Student: How does a binder grip a surface where basic side chains, acidic side chains and a nonpolar patch lie close together? That is the problem at this site on HigB, a toxin-antitoxin system toxin from Pseudomonadota.

The target sequence is: MILNFKNKDLRDFFQTGKSSKIAPDLQKRIMGRLDVLDQINNLAELKSVPGFKFHSLNGFDPTRYTIHVNGPWCITFEFSEGDVAQVDLEQYH

The starting nanobody is: EVQLVESGGGLVQPGGSLTLSCAASGSIYSISTMAWYRQAPGKKRELVAEIDDDGSTYYMDSVKGRFTISRDNAKNSVYLQMNSLRAEDTAVYYCAAFIFVPGGRAGVHWGQGTLVTVSS

The two are predicted to dock like this:
């Protein structure tokens, strides 16, 4: 379950299904990814999703994880005990 | 309901070739990434190759240069051309796709798997 967002525009998009801040061509892919993050119980579930390129990011405490959206865009987040937190939309891996 | 159906598995000698095919059917709005996974006896399932809807591809290191993934968006199909097959390529090969369905949530869909055996 997603508990909170670091990115307020991403939160508003997840809650309403609409955004003027997120590129239209990314919106369907982002929502699909957020839906998966909201449903997972453990991180291992993300290793078998085609196109997600799931991995951890070094240098963060707590550990941050990334999944690929398209081109340079990724969704990053923290995970603990079935919950997803501090969800952000970032460029780069 | 969405269904993925693989075909093309079989028995082949080392150095031989096989082409795997997978077609998605049912209530589909669009398909994002399509991929092939494999699972050998006693091993965990592993990603072999994937192809995005823009044609971008990725391969695991041990198959790079030997396997080629391609897709036909008009047929909602993905293919794996496997050349220079080795005994270590023996596994059940699974098709997977990230699929957007009308009026539903996006998610991963899996085929039933097709056995590839490489044996002299």
């Amino acid at each position: 379950m997603i508990l909170n967002f670091k990115n307020k525009d991403l939160r508003d998009f997840f809650q309403t299904g609409k955004s003027s801040k997120i590129a239209p061509d990314l919106q369907k892919r982002i929502m699909g990814r957020l839906d998966v993050l909201d449903q997972i119980n453990n991180l291992a579930e993300l290793k078998s999703v085609p196109g997600f390129k799931f991995h951890s990011l070094n240098g963060f405490d707590p550990t941050r994880y990334t999944i690929h959206v398209n081109g340079p865009w990724c969704i990053t987040f923290e995970f603990s005990e079935g919950d997803v937190a501090q969800v952000d939309l970032e460029q780069y891996h | 309901e969405v269904q993925l159906v693989e075909s093309g598995g079989g028995l082949v000698q080392p150095g031989g070739s096989l082409t795997l095919s997978c077609a998605a059917s049912g209530s589909i709005y669009s398909i994002s990434t399509m991929a092939w996974y494999r699972q050998a006896p006693g091993k965990k399932r592993e990603l072999v190759a994937e192809i995005d809807d823009d044609g971008s591809t990725y391969y695991m290191d041990s198959v790079k240069g030997r396997f080629t993934i391609s897709r036909d968006n008009a047929k909602n199909s993905v293919y794996l051309q496997m050349n220079s097959l080795r005994a270590e390529d023996t596994a059940v090969y699974y098709c997977a796709a990230f699929i957007f369905v009308p009026g539903g949530r996006a998610g991963v869909h899996w085929g039933q798997g097709t056995l590839v055996t490489v044996s002299s």

Tutor: It has to pair with the charges and cover the nonpolar patch, on a surface built from helices and a loop. Every structure and change in binding we discuss is a computational prediction, not an experimental observation.

Student: In the binder's CDR1, Thr33 rests against the target's Pro50 and Gly51. What does T33I do?

Tutor: It scores far below the starting design, and no reliable bound pose emerges. Isoleucine replaces a hydroxyl with a larger nonpolar group, which may not fit so near the target's loop. Thr33 stays.

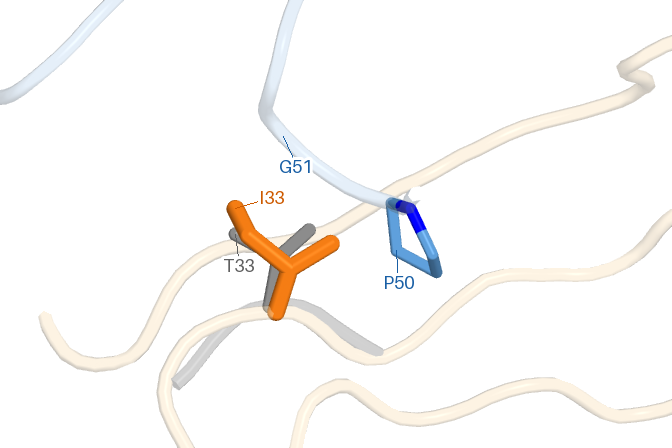
T33I overlaid on the earlier design's pose, with the old side chain gray, the new one orange, and the target's Pro50 and Gly51 blue. Each close-up shows one of several predicted models, with close polar atoms joined by dashes; a bond that most other predictions lack is treated as absent in the text.

Student: Ala97 in CDR3 just grazes the target's Pro50. How does A97R fare?

Tutor: Predicted binding is much weaker, with no trustworthy placement of the nanobody. A long, charged side chain is probably hard to accommodate here, so alanine remains.

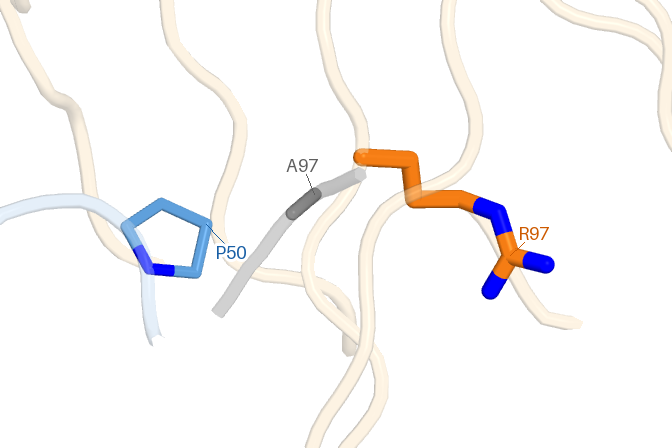
A97R beside the target's Pro50.

Student: What about F100K? That CDR3 phenylalanine lies against the target's Lys28 and Gly32.

Tutor: It is predicted to impair binding severely and is dropped. The pose is uncertain, but trading a ring for a positive charge near Lys28 plausibly costs packing and adds repulsion.

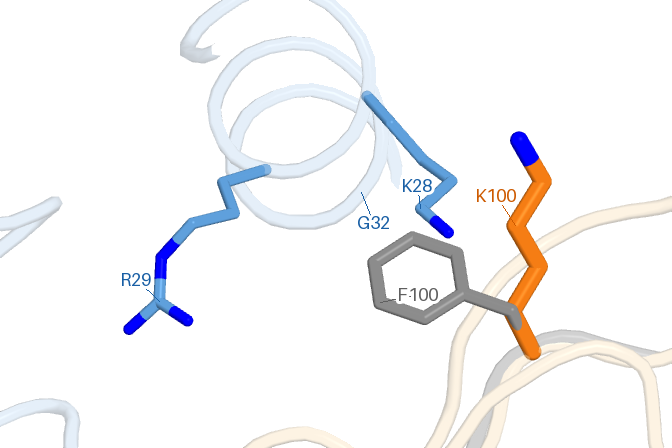
F100K overlaid on the earlier design's pose, with the target's Lys28, Arg29 and Gly32.

Student: Ala106 in CDR3 brushes the target's Gly32 and Val36. What happens with A106P?

Tutor: This variant scores far below the start and is set aside. There is no dependable complex to inspect, though proline restricts the backbone and may distort the loop.

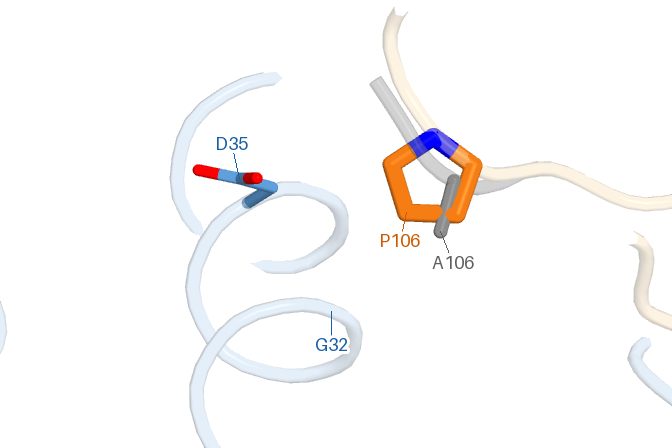
A106P near the target's Gly32 and Asp35.

Student: Ser32 in CDR1 hydrogen-bonds to the target's Arg29. What does S32D bring?

Tutor: It is predicted to improve binding, and this variant becomes the working design. Asp32 forms salt bridges with the target's Arg29 and Arg33, so a negative charge appears to suit this basic stretch of helix.

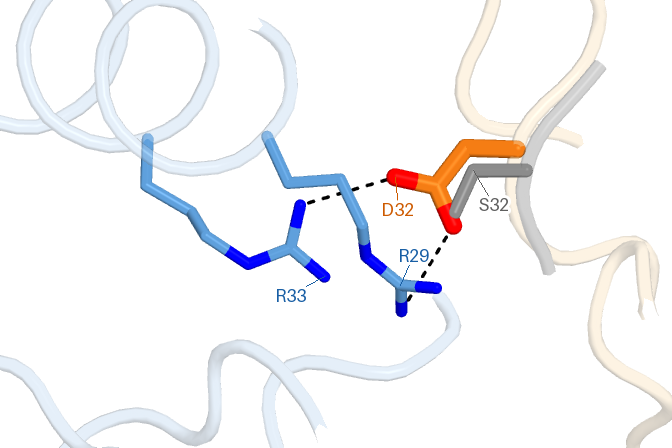
S32D with the target's Arg29 and Arg33.

Student: Phe98 in CDR3 presses against the target's Gly32, Val36, Val49 and Phe52. How does F98L compare?

Tutor: Predicted binding is much stronger, and the mutation joins S32D in the working design. Leu98 itself only skims the target's Arg33, Val36, Pro50 and Phe52. Elsewhere in the binder, Asp54 gains a salt bridge to target Arg29 while Asp32 loses its own to that residue, Arg105 settles against target Asp38, and Ala106 against target Gly32. The smaller side chain may let the surrounding loops seat better.

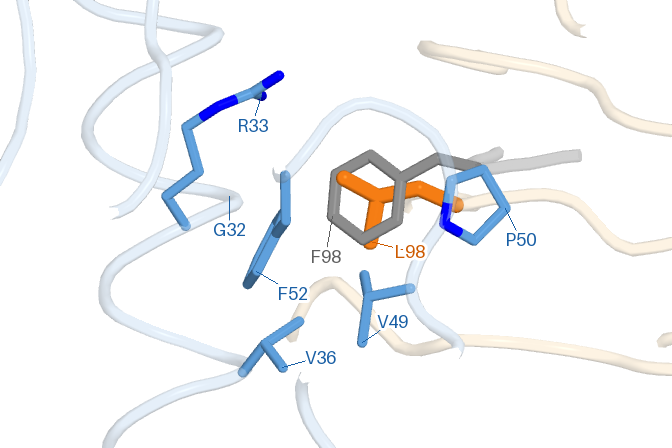
F98L among the target's Gly32, Arg33, Val36, Val49, Pro50 and Phe52.

Student: Arg105 in CDR3 now lies along the target's Asp35 and Asp38, forming salt bridges with them. What about R105N?

Tutor: It scores below the working design, so arginine stays. Asn105 makes only faint contact with the target's Asp35 and Gln39, and presumably lacks the reach and charge that this acidic patch favors.

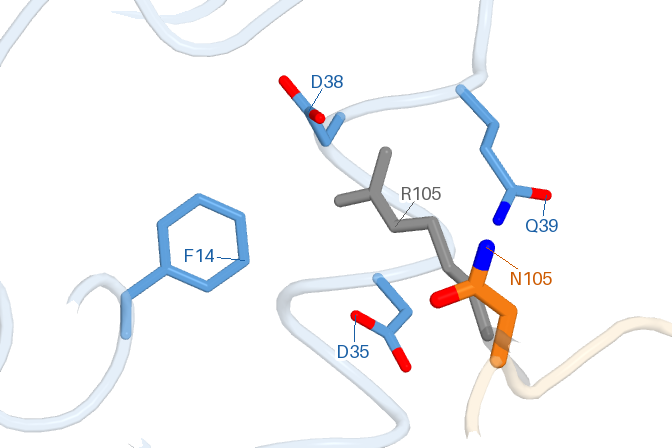
R105N with the target's Phe14, Asp35, Asp38 and Gln39.

Student: And F100W, where the binder's ring meets the target's Lys28 and Gly32?

Tutor: That is predicted to diminish binding and is not kept. Trp100 retains those contacts and adds target Met31, while binder Arg45 gains a hydrogen bond to target Ser48. The contacts do not explain the decline.

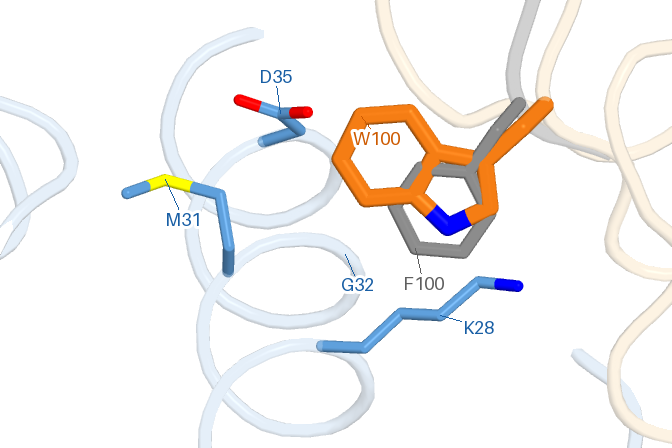
F100W beside the target's Lys28, Met31, Gly32 and Asp35.

Student: What does R105G do to the position that pairs with the target's Asp35 and Asp38?

Tutor: Predicted binding is much weaker, and the working design stands. Gly105 scarcely reaches Asp35. Besides removing the salt bridges, glycine may loosen the loop, which could explain why it fares worse than asparagine.

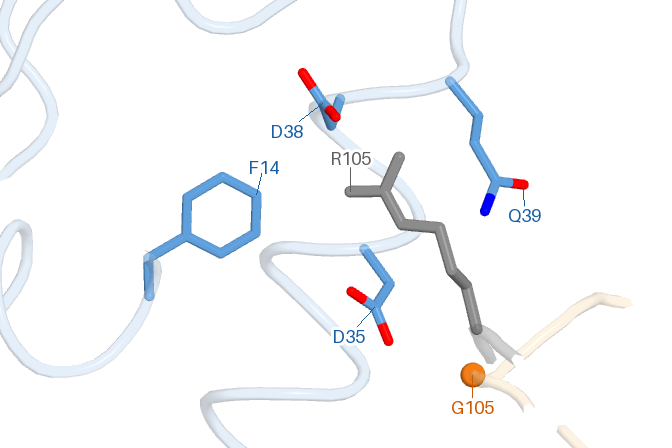
R105G with the target's Phe14, Asp35, Asp38 and Gln39.

Student: Val108 in CDR3 sits against the target's Val49 and Pro50. How does V108S turn out?

Tutor: It scores far below the working design, so valine remains. Ser108 still meets Val49 but no longer Pro50, and binder Tyr37 loses its packing with target Ser48. New polar contacts link the binder's Arg45, Glu50 and Asp54 to the target's Ser48, Lys53 and Asn70, respectively, but apparently cannot replace the nonpolar fit.

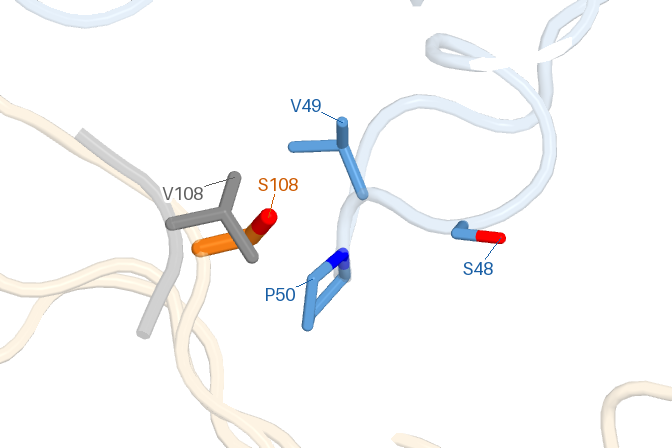
V108S beside the target's Ser48, Val49 and Pro50.

Student: Binder Ala106 now rests on target Gly32, and its backbone hydrogen-bonds to target Asp35 and Gln39. What does A106P do in this setting?

Tutor: It is predicted to impair binding greatly and is discarded. Pro106 lies against the target's Asp35 and Val36, without those hydrogen bonds. Binder Arg105 loses its hold on Asp35, and binder Asp32 replaces Asp54 in pairing with target Arg29. Proline has no backbone NH to donate and probably shifts the loop as well.

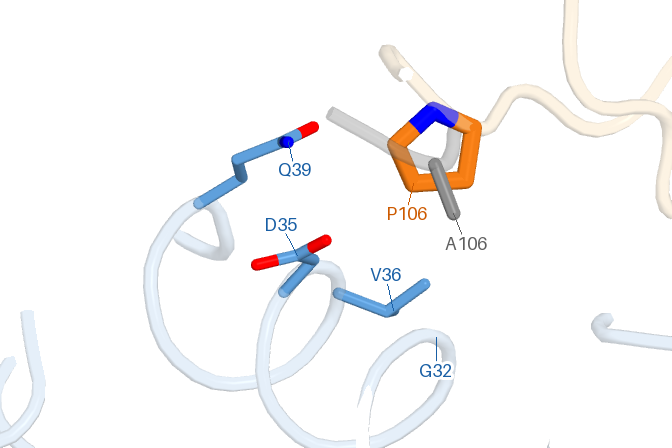
A106P with the target's Gly32, Asp35, Val36 and Gln39.

Student: Binder Leu98 lightly contacts the target's Arg33, Val36, Pro50 and Phe52. What about L98N?

Tutor: Predicted binding is far weaker, so leucine stays. Asn98 grazes the same residues plus target Val49, and target Arg29 again switches from binder Asp54 to Asp32. Asparagine is close to leucine in size, so the likely cost is placing a polar amide in largely nonpolar surroundings.

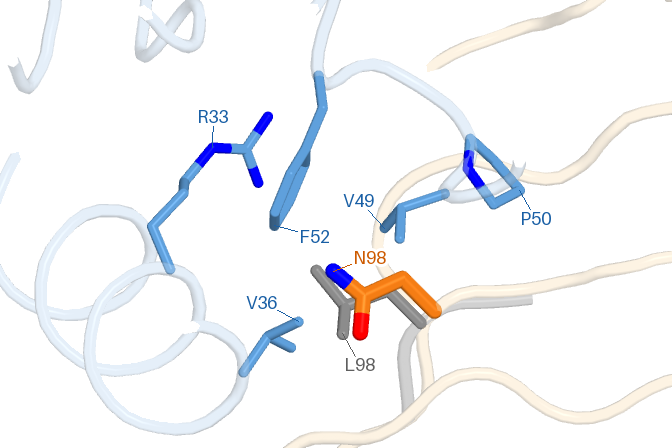
L98N among the target's Arg33, Val36, Val49, Pro50 and Phe52.

Student: R105S puts serine where the binder's arginine bridges to the target's Asp35 and Asp38. What is the result?

Tutor: It is predicted to diminish binding and is not carried forward. Ser105 only brushes the target's Asp35 and Gln39. As with asparagine, a short neutral group seems a poor substitute for the charge.

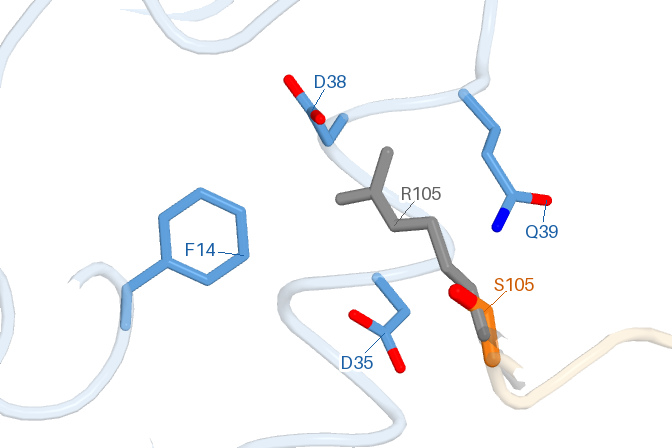
R105S with the target's Phe14, Asp35, Asp38 and Gln39.

Student: Binder Phe100 still covers the target's Lys28 and Gly32. How does F100K fare in the working design?

Tutor: It scores below that design, so phenylalanine remains. Lys100 finds no lasting contact with the target, and binder Ser30 loses its hydrogen bond to Lys28. Lost packing and like-charge repulsion are again plausible causes.

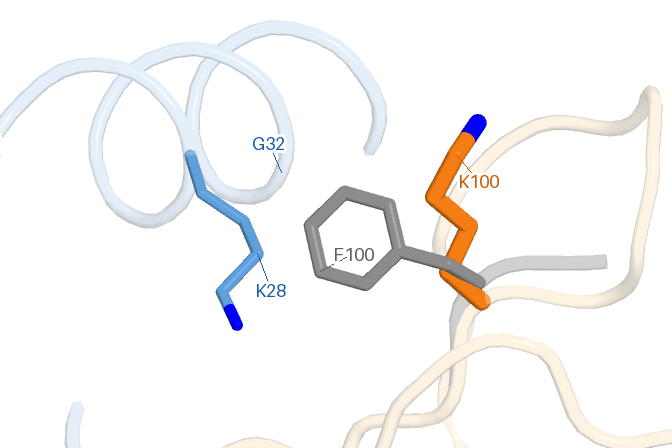
F100K near the target's Lys28 and Gly32.

Student: Ala96, at the base of CDR3, has glancing contact with the target's Pro50. What does A96M do?

Tutor: Predicted binding is much weaker, and the complex has no reliable pose. Methionine may crowd the interface or the base of the loop. Alanine is retained.

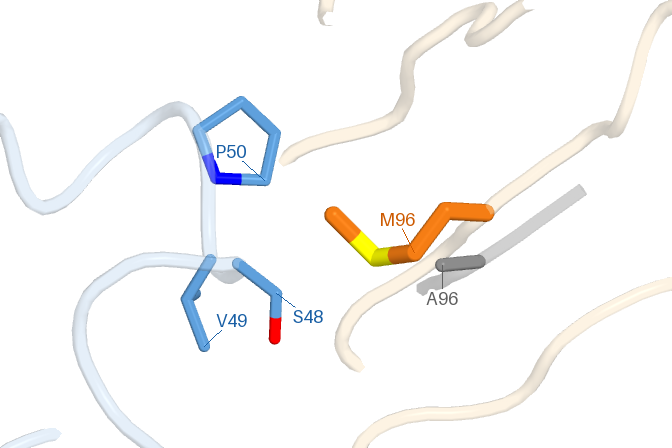
A96M beside the target's Ser48, Val49 and Pro50.

Student: Gly107 in CDR3 has no consistent contact with the target. And G107M?

Tutor: Predicted binding is essentially unchanged, and the working design keeps glycine. Met107 skims target Gln39. Binder Arg105 also leans onto Gln39, while losing its salt bridge to target Asp35 and its packing against Asp38. The gains and losses may roughly cancel.

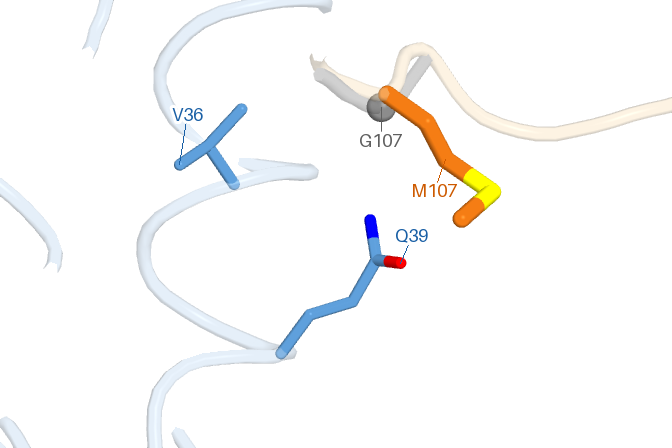
G107M near the target's Val36 and Gln39.

Student: F100E puts an acid in place of the binder's ring at the target's Lys28 and Gly32. How does it score?

Tutor: Below the working design, so it is dropped. Glu100 makes only slight contact with Lys28 and forms no salt bridge. An opposite charge nearby apparently does not make up for the ring's packing.

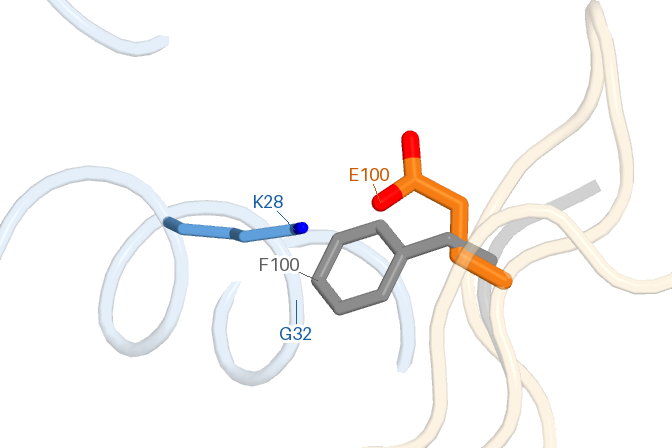
F100E beside the target's Lys28 and Gly32.

Student: Asp54 in CDR2 forms a salt bridge with the target's Arg29. What happens with D54G?

Tutor: It is predicted to boost binding and enters the working design. Gly54 hardly touches Arg29, so the contacts alone do not explain the gain. The binder's Asp52 and Asp53 already pair with that arginine, and removing a neighboring acid may ease repulsion, or glycine may suit the turn.

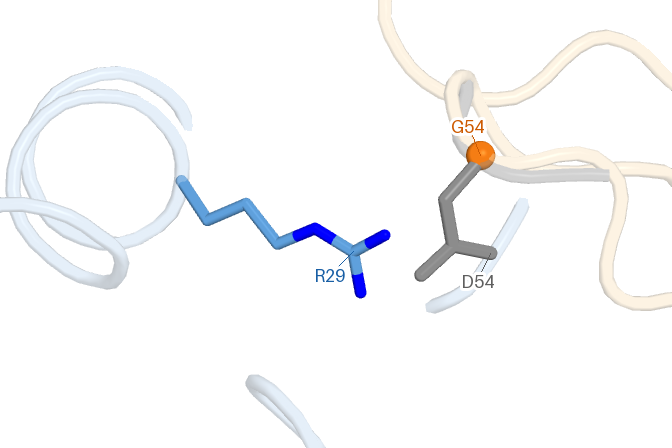
D54G with the target's Arg29.

Student: Which design ranks highest overall?

Tutor: The one carrying S32D, D54G and F98L. It scores far above the start, and its interface is predicted with confidence.

Its sequence is: EVQLVESGGGLVQPGGSLTLSCAASGSIYSIDTMAWYRQAPGKKRELVAEIDDGGSTYYMDSVKGRFTISRDNAKNSVYLQMNSLRAEDTAVYYCAALIFVPGGRAGVHWGQGTLVTVSS

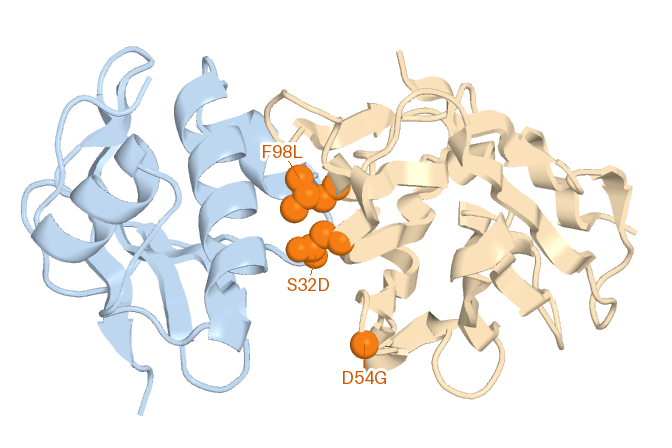
The whole final complex, with the target pale blue, the binder pale orange, and the side chains that differ from the start as orange spheres.

Student: So what does this target want from a binder?

Tutor: The predictions favor matching each charged patch: acids at binder positions 32, 52 and 53 for the target's Arg33 and Arg29, and arginine at binder position 105 for the target's Asp35 and Asp38. At binder position 54 they prefer glycine to another acid.

For packing, they favor the binder's Phe100 against the target's Lys28 and Gly32, and its Val108 against the target's Val49 and Pro50. At binder position 98, a medium-sized nonpolar leucine outranks both phenylalanine and asparagine. The binder's Thr33, Ala35, Tyr37, Glu50 and Trp110 hold the target's stretch from Ser48 to Gly51, while the backbone of binder Ala106 bonds to the target's Asp35 and Gln39.

On the binder, the predictions disfavor extra bulk at positions 33, 96 and 97, proline at 106, polar replacements at 98 and 108, short neutral residues at 105, and either a charge or a larger ring at 100. Additional contacts alone do not ensure stronger predicted binding.